Substitutions in a minibinder against a bacterial MPN domain-containing protein

The site on this bacterial MPN domain-containing protein poses a mixed chemical problem. Its helices expose nonpolar side chains among lysines and arginines, with acidic residues in the adjoining loops. A binder must cover the nonpolar surface without stranding nearby charges away from water. The structures described here are computed rather than measured, and so is each verdict on whether binding rises, falls or holds.

Target sequence: MNTTIYEKLEKYNKAIENKKIILSSSENVFNYIKTQFQGLNKEIVFFIGMDTKNQVRYKKLIFQGGLNYSIVETRQIIKECLINDLSGFFLIHNHPSGVVTPSEEDINITQRLKKASDLMNIRFLDHLILNYEENVYYSLFDNDKF

Starting binder, 77 residues: SLKARIKRIKKIIKLLEENKKELRDILLEDFKEDYGADEEIIEEAEDEVDEFVDNDLGEIIEELKATLEELEKELKS

Predicted complex (target, then binder):
């Protein structure tokens, strides 16, 4: 039986509803999410939504295929926060190359999204770029990129 | 708590209604510089942002107001 990525996401969202998962550091986020990136040869973007107590309320694969730095992706992230009544969020993605350092475009969209989230009183907590196979990540927040 | 959630939703609704223009400006901030001379691409981006700000946000605000009404009823019970 072939389980779609949407079915996997629904299963994980239900499990989150039954557990209190708190993410307090970039390493916590990395270890929490990294298996979602196992074995992938394409870029994906995961969104993790948080409540006011920094408990995970929601996670979703928000994009697959290629990272889109256009207005569409920023708009989608804002929409997810508002529709799902989230107080904060993380973004996590990979590069097909395996390189975890951010591009200038990664930094620009991160800073634009920070401005938009601040305007809406929604906490943009961190943006991670990770490599599951090498067990490494880069936190844009920890590296003062926003 | 139920009261804290109600307060947050009210604040978000207020921020959305008051800051639509600034949100529009943020969403378009780098786009015009990146695609400057291409009028068709700029018009498409402006149309998509206008749809989001004018239509999608309006629908979101109405959903938040409905949620607020349900939470206020729950608080009274």
């Amino acid at each position: 039986m072939n389980t779609t990525i949407y079915e996997k996401l629904e299963k994980y969202n239900k499990a989150i509803e039954n557990k209190k998962i708190i993410l307090s550091s970039s390493e916590n986020v990395f270890n929490y999410i990294k298996t979602q990136f196992q074995g992938l040869n394409k870029e994906i973007v995961f969104f993790i939504g948080m409540d006011t107590k920094n408990q995970v309320r929601y996670k979703k694969l928000i994009f697959q295929g290629g990272l889109n730095y256009s207005i569409v992706e920023t708009r989608q992230i804002i929409k997810e926060c508002l529709i799902n009544d989230l107080s904060g969020f993380f973004l996590i993605h990979n590069h097909p190359s395996g390189v975890v350092t951010p591009s200038e475009e990664d930094i620009n969209i991160t800073q634009r999204l920070k401005k938009a989230s601040d305007l809406m009183n929604i906490r943009f907590l961190d943006h991670l770029i990770l490599n599951y196979e090498e067990n490494v990540y880069y936190s844009l927040f920890d590296n003062d990129k926003f | 708590s139920l009261k804290a959630r109600i307060k947050r939703i009210k604040k978000i609704i207020k921020l959305l209604e008051e800051n639509k223009k600034e949100l529009r400006d943020i969403l378009l901030e780098d786009f015009k510089e990146d695609y400057g001379a291409d009028e068709e691409i700029i018009e498409e981006a402006e149309d998509e942002v206008d749809e989001f700000v004018d239509n999608d946000l309006g629908e979101i605000i109405e959903e938040l107001k409905a949620t607020l009404e349900e939470l206020e009823k729950e608080l009274k019970s």

The binder meets the target with two helices. Each mutant is built on and compared with the current lead, initially the starting design. All substitutions are in the binder.

(1) The first substitution is E48W. Glu48, in helix 2, forms a salt bridge and a backbone hydrogen bond with target Arg75. With tryptophan here, the target is predicted to find the binder a much looser partner. No reliable bound arrangement emerges, so the new contacts are unknown. A bulky, neutral indole probably cannot replace the carboxylate that pairs with the arginine.

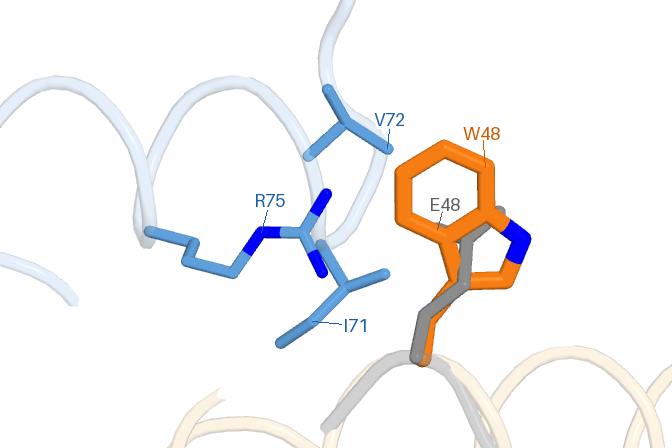
E48W overlaid on the earlier design's pose near target Ile71, Val72 and Arg75, with the old side chain gray, the new one orange and target residues blue. Only one of the repeated predictions is pictured each time, with dashes for its possible hydrogen bonds; only those that persist from model to model count as bonds in the text.

(2) K11R/E29R alters helix 1, where Lys11 grazes target Asn121 and Glu29 forms a salt bridge with target Lys115. Binding is expected to decrease relative to the current lead. The complex cannot be placed with confidence. Reversing the charge that faces Lys115 is a plausible cause, although neither substitution is tested alone.

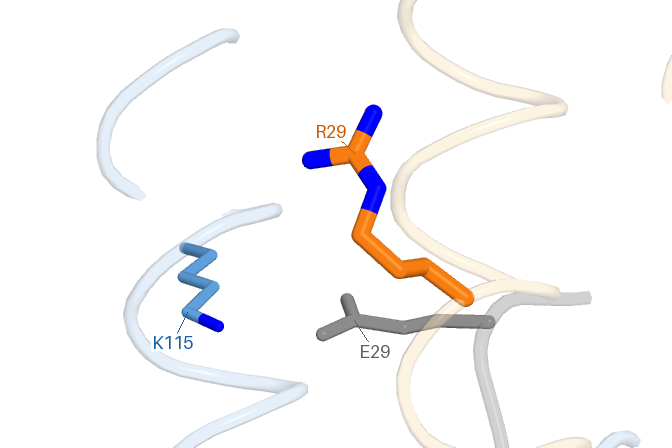
E29R shown with target Lys115.

(3) R5E/L15A replaces two helix 1 residues: Arg5, which pairs with target Asp85, and Leu15, which rests against target Met120. With the current lead as baseline, the pair raises predicted affinity, and this mutant becomes the lead. Ala15 still touches Met120, while Glu5 has no persistent partner. Binder Leu23 loses target Leu119, and the bridge from binder Glu29 to Lys115 disappears. These contacts do not explain the gain, which cannot be assigned to either substitution.

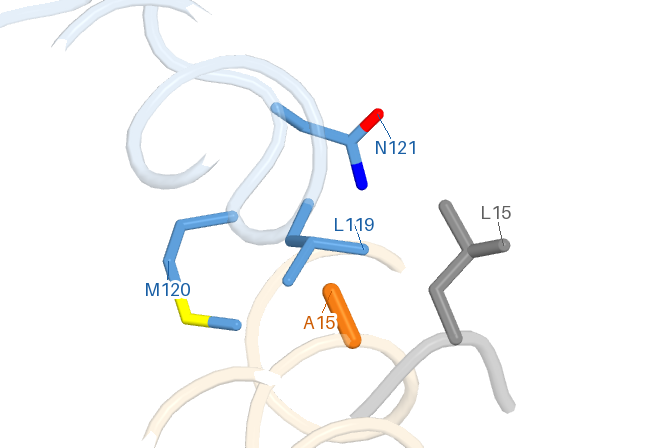
L15A shown with target Leu119, Met120 and Asn121.

(4) L23Y changes a helix 1 leucine that lies against target Ala116 and Met120. All told, the mutant is predicted to bind far more weakly. Modelling yields no dependable complex. Tyrosine may bring its hydroxyl into a nonpolar patch with nothing to hydrogen-bond to, or its ring may be crowded by neighboring binder side chains.

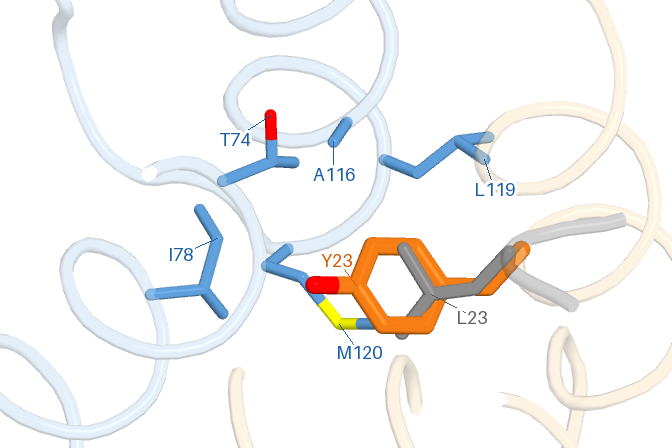
L23Y shown with target Thr74, Ile78, Ala116, Leu119 and Met120.

(5) I26K lies about one turn further along helix 1, where Ile26 contacts target Arg112, Lys115, Ala116 and Leu119. Bearing this substitution, the binder is expected to hold the target much less strongly. Its position on the target becomes uncertain. Lysine likely gives up branched hydrophobic packing while placing a positive charge beside two others.

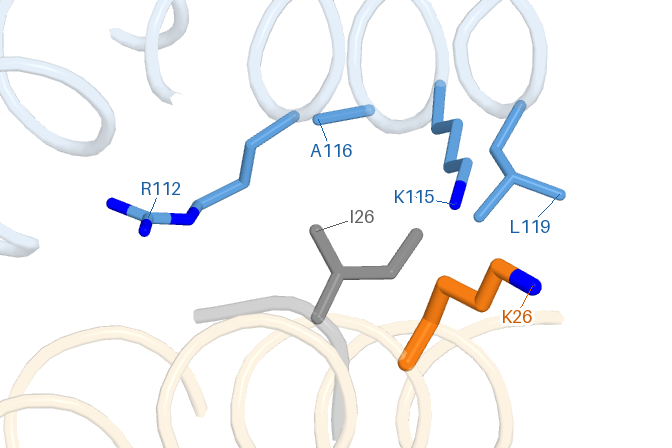
I26K shown with target Arg112, Lys115, Ala116 and Leu119.

(6) R8H/I60F involves both helices. Arg8 pairs with target Asp85, and Ile60 sits against target Leu82 and Ile83. If both substitutions are introduced, binding is predicted to weaken sharply. No trustworthy binding mode is found. Histidine, being shorter and mostly neutral, may fail to keep the salt bridge, and phenylalanine may fit poorly in the isoleucine's space. Either could be responsible.

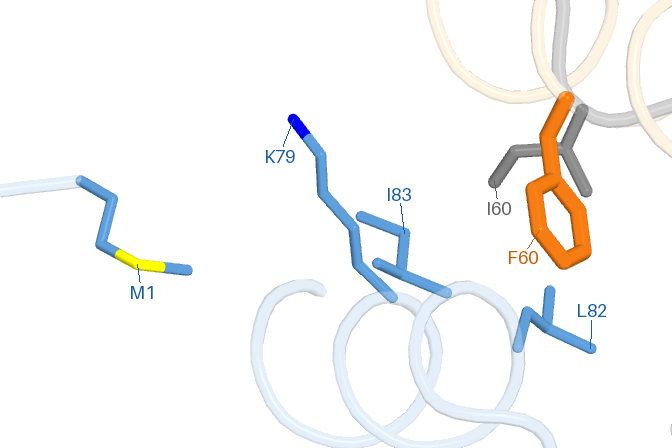
I60F shown with target Met1, Lys79, Leu82 and Ile83.

(7) I9K replaces a helix 1 isoleucine that has no lasting contact with the target. The target is predicted to find this mutant a tighter partner, and it becomes the lead, now R5E/I9K/L15A. Lys9 forms a salt bridge with target Asp85. The likely benefit is that a position previously idle at the interface joins binder Arg8 in complementing this acidic loop residue.

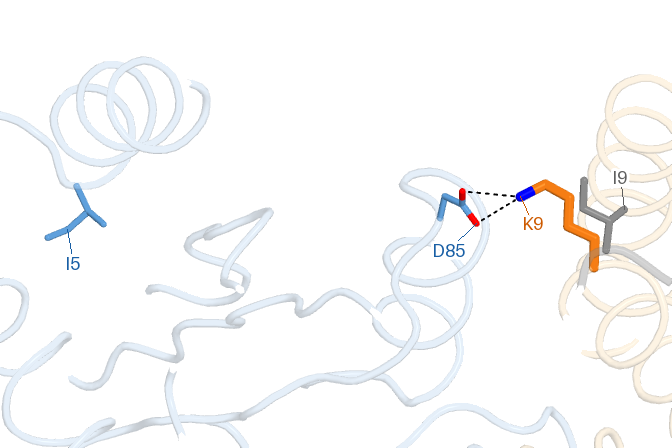
I9K shown with target Ile5 and Asp85.

(8) N19R/K76A changes Asn19, which touches target Leu119 from helix 1, and Lys76, which makes no stable target contact from helix 2. Binding is expected to stay roughly level, so the lead is unchanged. Arg19 still meets Leu119, presumably through its aliphatic stem, and Ala76 stays clear of the target. Binder Ile12 replaces Leu16 against target Leu82, while binder Leu23 trades Met120 for Leu119. These exchanges may offset one another.

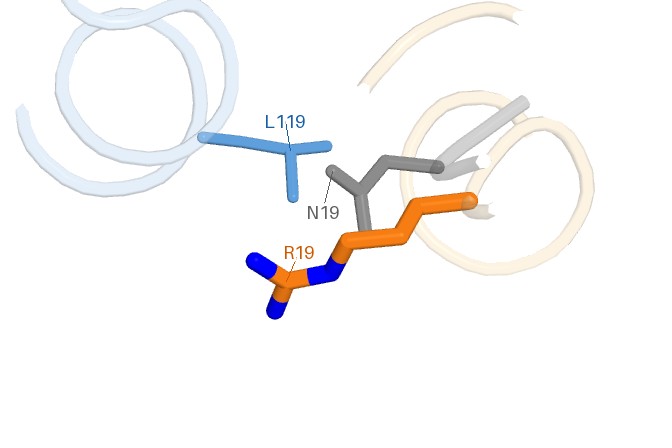
N19R shown with target Leu119.

(9) L16M alters a helix 1 leucine that spans target Leu82 and Met120. The substitution keeps predicted affinity near baseline and is not carried forward. Met16 retains Leu82 but loses Met120. A flexible nonpolar side chain of similar volume appears to be an adequate replacement.

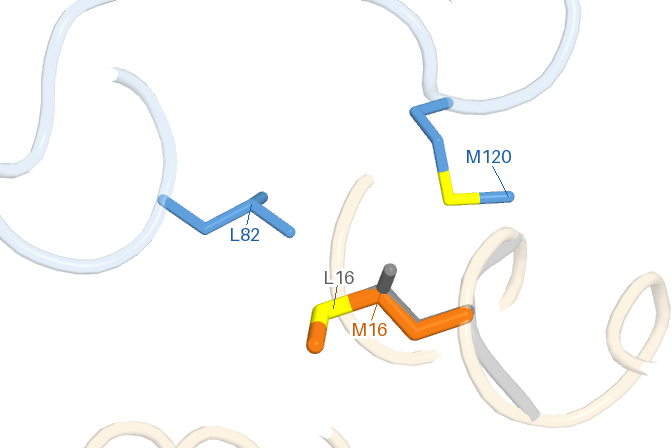
L16M shown with target Leu82 and Met120, with the old binder overlaid on the new pose.

(10) L27Q/D30Y falls late in helix 1. Leu27 lies against target Thr74 and Arg75, while Asp30 hydrogen-bonds to Thr74 and both contacts and pairs with target Arg112. Overall, the mutant is predicted to bind much more weakly. Gln27 keeps the same neighbors, but Tyr30 only leans on Arg112, and binder Glu29 loses touch with that arginine. The loss of the aspartate's salt bridge and hydrogen bond is a likely cause, though greater polarity at position 27 may also contribute.

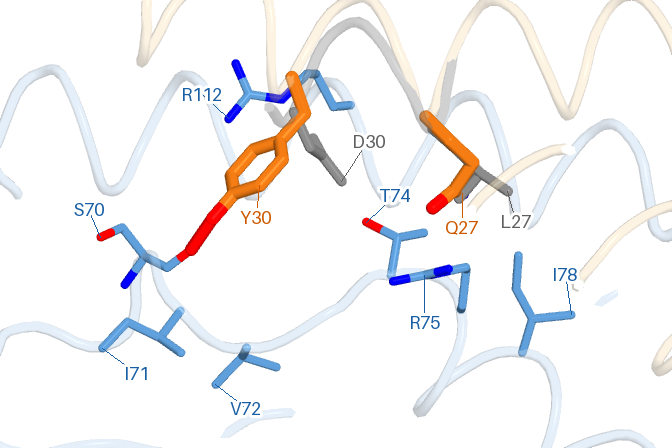
L27Q/D30Y shown with target Ser70, Ile71, Val72, Thr74, Arg75, Ile78 and Arg112.

(11) A15V/L16F enlarges adjacent helix 1 residues. Both touch target Met120, and Leu16 also reaches target Leu82. With these substitutions, the binder is expected to bind less strongly. Both new side chains meet Met120, but Phe16 loses Leu82. Elsewhere, binder Leu57 gains target Ile78 and binder Glu29 loses Arg112. The combined bulk may shift the helix, and valine's lower helix propensity could add to the cost.

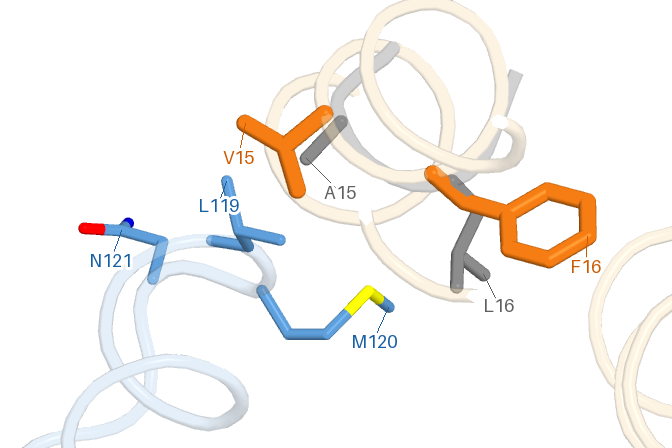
A15V/L16F shown with target Leu119, Met120 and Asn121, with the old binder overlaid on the new pose.

(12) L23F/I26V replaces Leu23, now touching target Met120, and Ile26, which contacts target Arg112, Lys115, Ala116 and Leu119. Binding is predicted to stay about the same, and the lead stands. Phe23 spreads across target Ile78, Ala116, Leu119 and Met120, while Val26 keeps only Lys115 and Ala116. Binder Asn19 gains a hydrogen bond to the Leu119 backbone. The larger residue may compensate for the smaller. The contrast with L23Y could reflect either the absent hydroxyl or room made by valine.

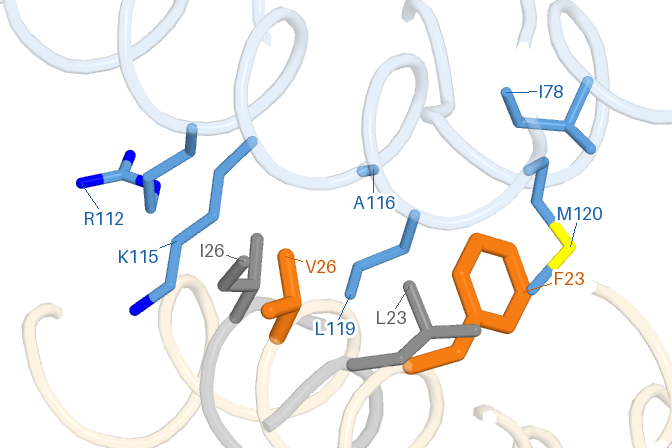
L23F/I26V shown with target Ile78, Arg112, Lys115, Ala116, Leu119 and Met120.

(13) E22D/F52T changes Glu22, which touches target Leu119, and Phe52, which covers target Arg75, Ile78 and Lys79 from helix 2. The target is predicted to find this mutant a far looser partner. Asp22 maintains its contact, whereas Thr52 merely brushes Arg75. Removing the broad aromatic surface probably accounts for much of the decline, although F52T is not isolated.

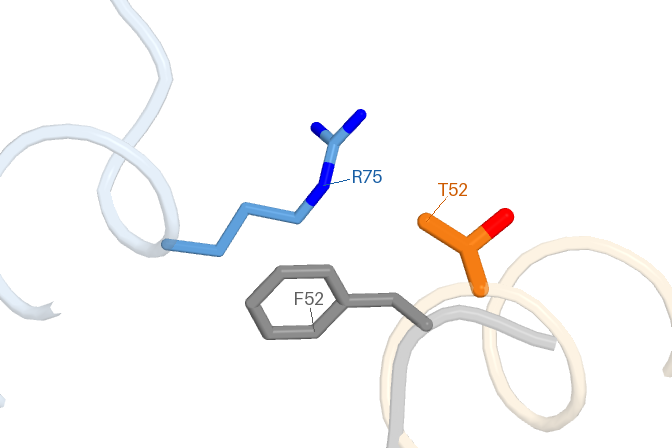
F52T shown with target Arg75, with the old binder overlaid on the new pose.

(14) N19R on its own replaces the asparagine beside target Leu119. Binding is expected to remain about level with the current lead, which is retained. Arg19 keeps the contact. Binder Ile12 gains target Leu82 and Met120, Leu16 loses Leu82, and Leu23 again trades Met120 for Leu119. In this background, arginine seems to redistribute packing without improving it.

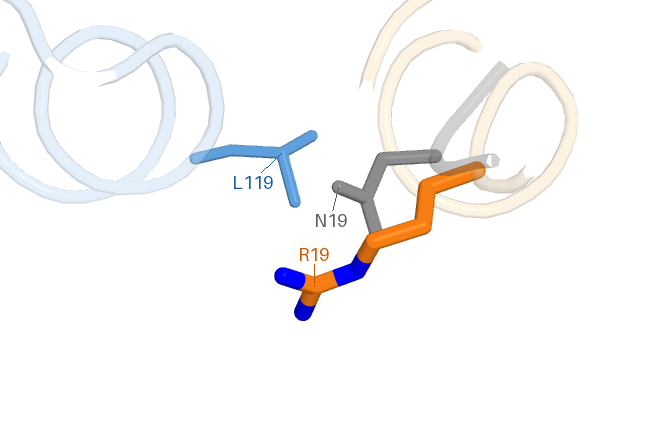
N19R shown with target Leu119.

(15) D56E/L64H alters helix 2, where Asp56 pairs with target Lys79 and Leu64 has no consistent target contact. The pair raises predicted affinity greatly and joins R5E/I9K/L15A in the lead. Glu56 preserves the salt bridge, and His64 hydrogen-bonds to the backbone of target Leu82. In helix 1, Glu29 regains its bridge to Lys115 and Asp30 adds a hydrogen bond to the backbone of target Thr74. The longer acid and the new polar anchor may seat the whole binder better, but their contributions are not separated.

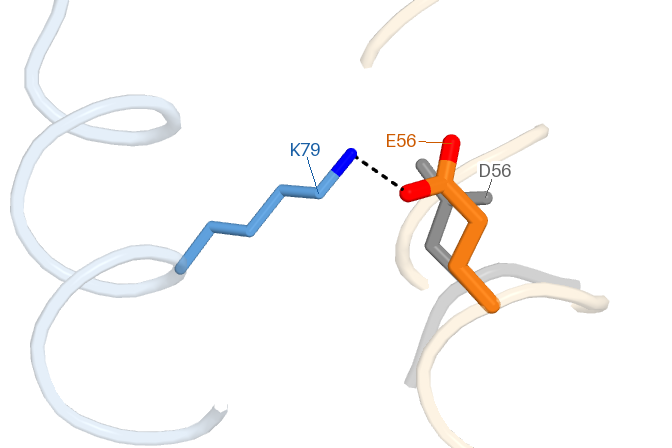
D56E shown with target Lys79.

(16) N19R/E29A changes Asn19, next to target Leu119, and Glu29, which contacts target Arg112 and pairs with Lys115. Taken together, the substitutions are predicted to make binding much weaker. Arg19 stays on Leu119, but Ala29 loses both partners. Binder Asp30 gains packing against Arg112, and binder Glu48 no longer lies close to the like-charged target Glu73. Losing the acid at position 29 is a plausible cause, consistent with mutant 2, but N19R has not been tested alone in this lead.

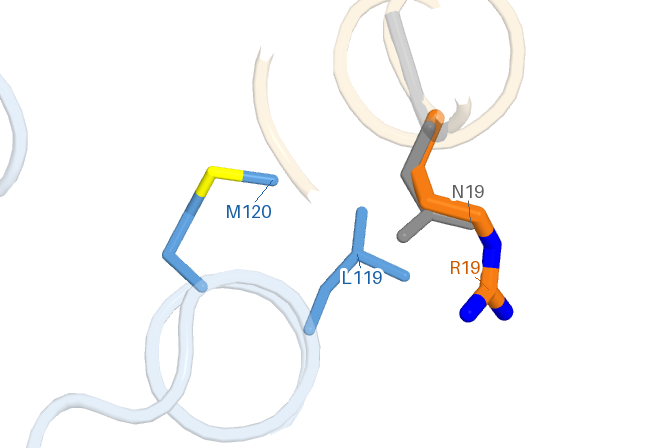
N19R shown with target Leu119 and Met120.

(17) N19R/A37G combines the same substitution beside target Leu119 with one in the binder's loop, where Ala37 makes no sustained target contact. This binder is expected to bind far less strongly. Arg19 touches Leu119, Gly37 remains uninvolved, and binder Asp30 loses its hydrogen bond to the Thr74 backbone. The contacts explain little of so large a drop. Glycine may loosen the loop, or Arg19, shared with mutant 16, may suit this lead poorly.

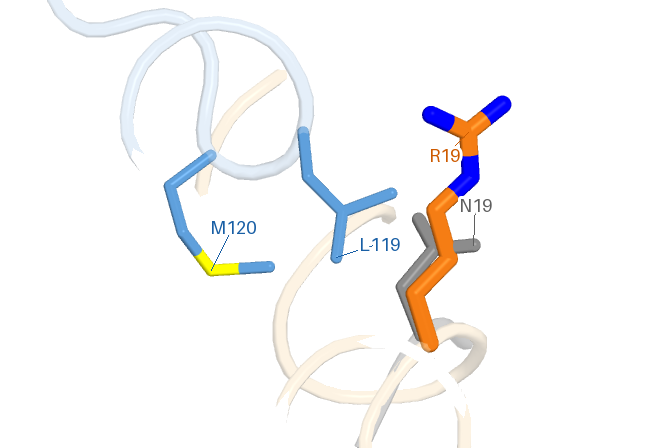
N19R shown with target Leu119 and Met120.

(18) I26F/D30K replaces Ile26, which rests on target Lys115 and Ala116, and Asp30, which pairs with target Arg112 and hydrogen-bonds to the side chain and backbone of Thr74. If these substitutions are introduced, predicted binding weakens greatly. Phe26 keeps both neighbors and adds packing and a backbone hydrogen bond with Arg112. Lys30 touches Arg112 but loses all the aspartate's polar bonds. Binder Glu29 loses both partners, and Arg8 loses target Ser87. New contacts from binder Asn19, Leu23 and Phe31 evidently do not compensate. Charge reversal beside Arg112 is the likeliest cause, though a cost from Phe26 cannot be excluded.

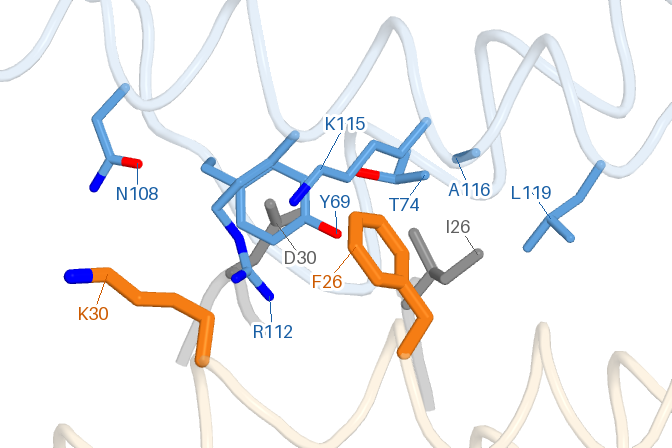
I26F/D30K shown with target Tyr69, Thr74, Asn108, Arg112, Lys115, Ala116 and Leu119.

The best design overall is mutant 15, carrying R5E/I9K/L15A/D56E/L64H. It is predicted to bind far more strongly than the starting design, with a confidently modelled interface.

Final sequence: SLKAEIKRKKKIIKALEENKKELRDILLEDFKEDYGADEEIIEEAEDEVDEFVDNELGEIIEEHKATLEELEKELKS

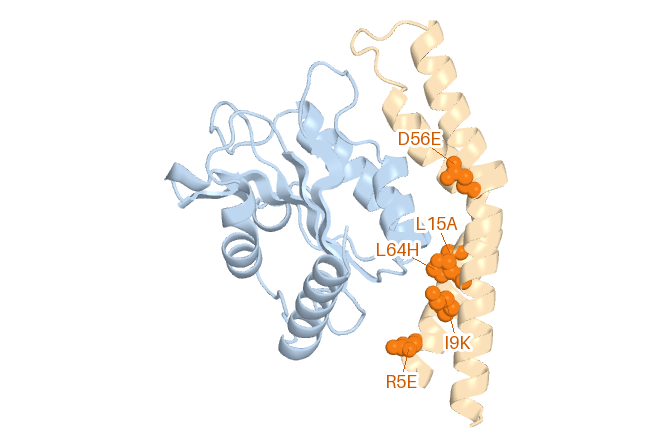
The whole final complex, with the target pale blue, the binder pale orange and side chains that differ from the start as orange spheres.

The predictions favor a binder with a nonpolar center and complementary charges around it. Binder Ala15, Leu16, Leu23 and Ile26 cover target Leu82, Ala116 and Met120, while Leu27 lies against Thr74 and Arg75. From helix 2, a broad side chain such as Phe52 covers target Arg75 and Lys79, and Ile60 meets Leu82 and Ile83. Methionine at position 16 is tolerated, as is phenylalanine at 23 together with valine at 26.

Around this center, the predictions favor acids at binder positions 29, 30, 48 and 56, facing target Lys115, Arg112, Arg75 and Lys79, respectively. They also favor bases at 8 and 9 for target Asp85 and, alongside Glu56, a histidine at 64 that reaches the Leu82 backbone. They disfavor tyrosine at 23, lysine at 26 and tryptophan at 48. On the less direct evidence of paired substitutions, it also seems best to avoid removing the acids at 29 and 30, shrinking 52, enlarging 15 and 16 together, combining R8H with I60F, or adding N19R with A37G.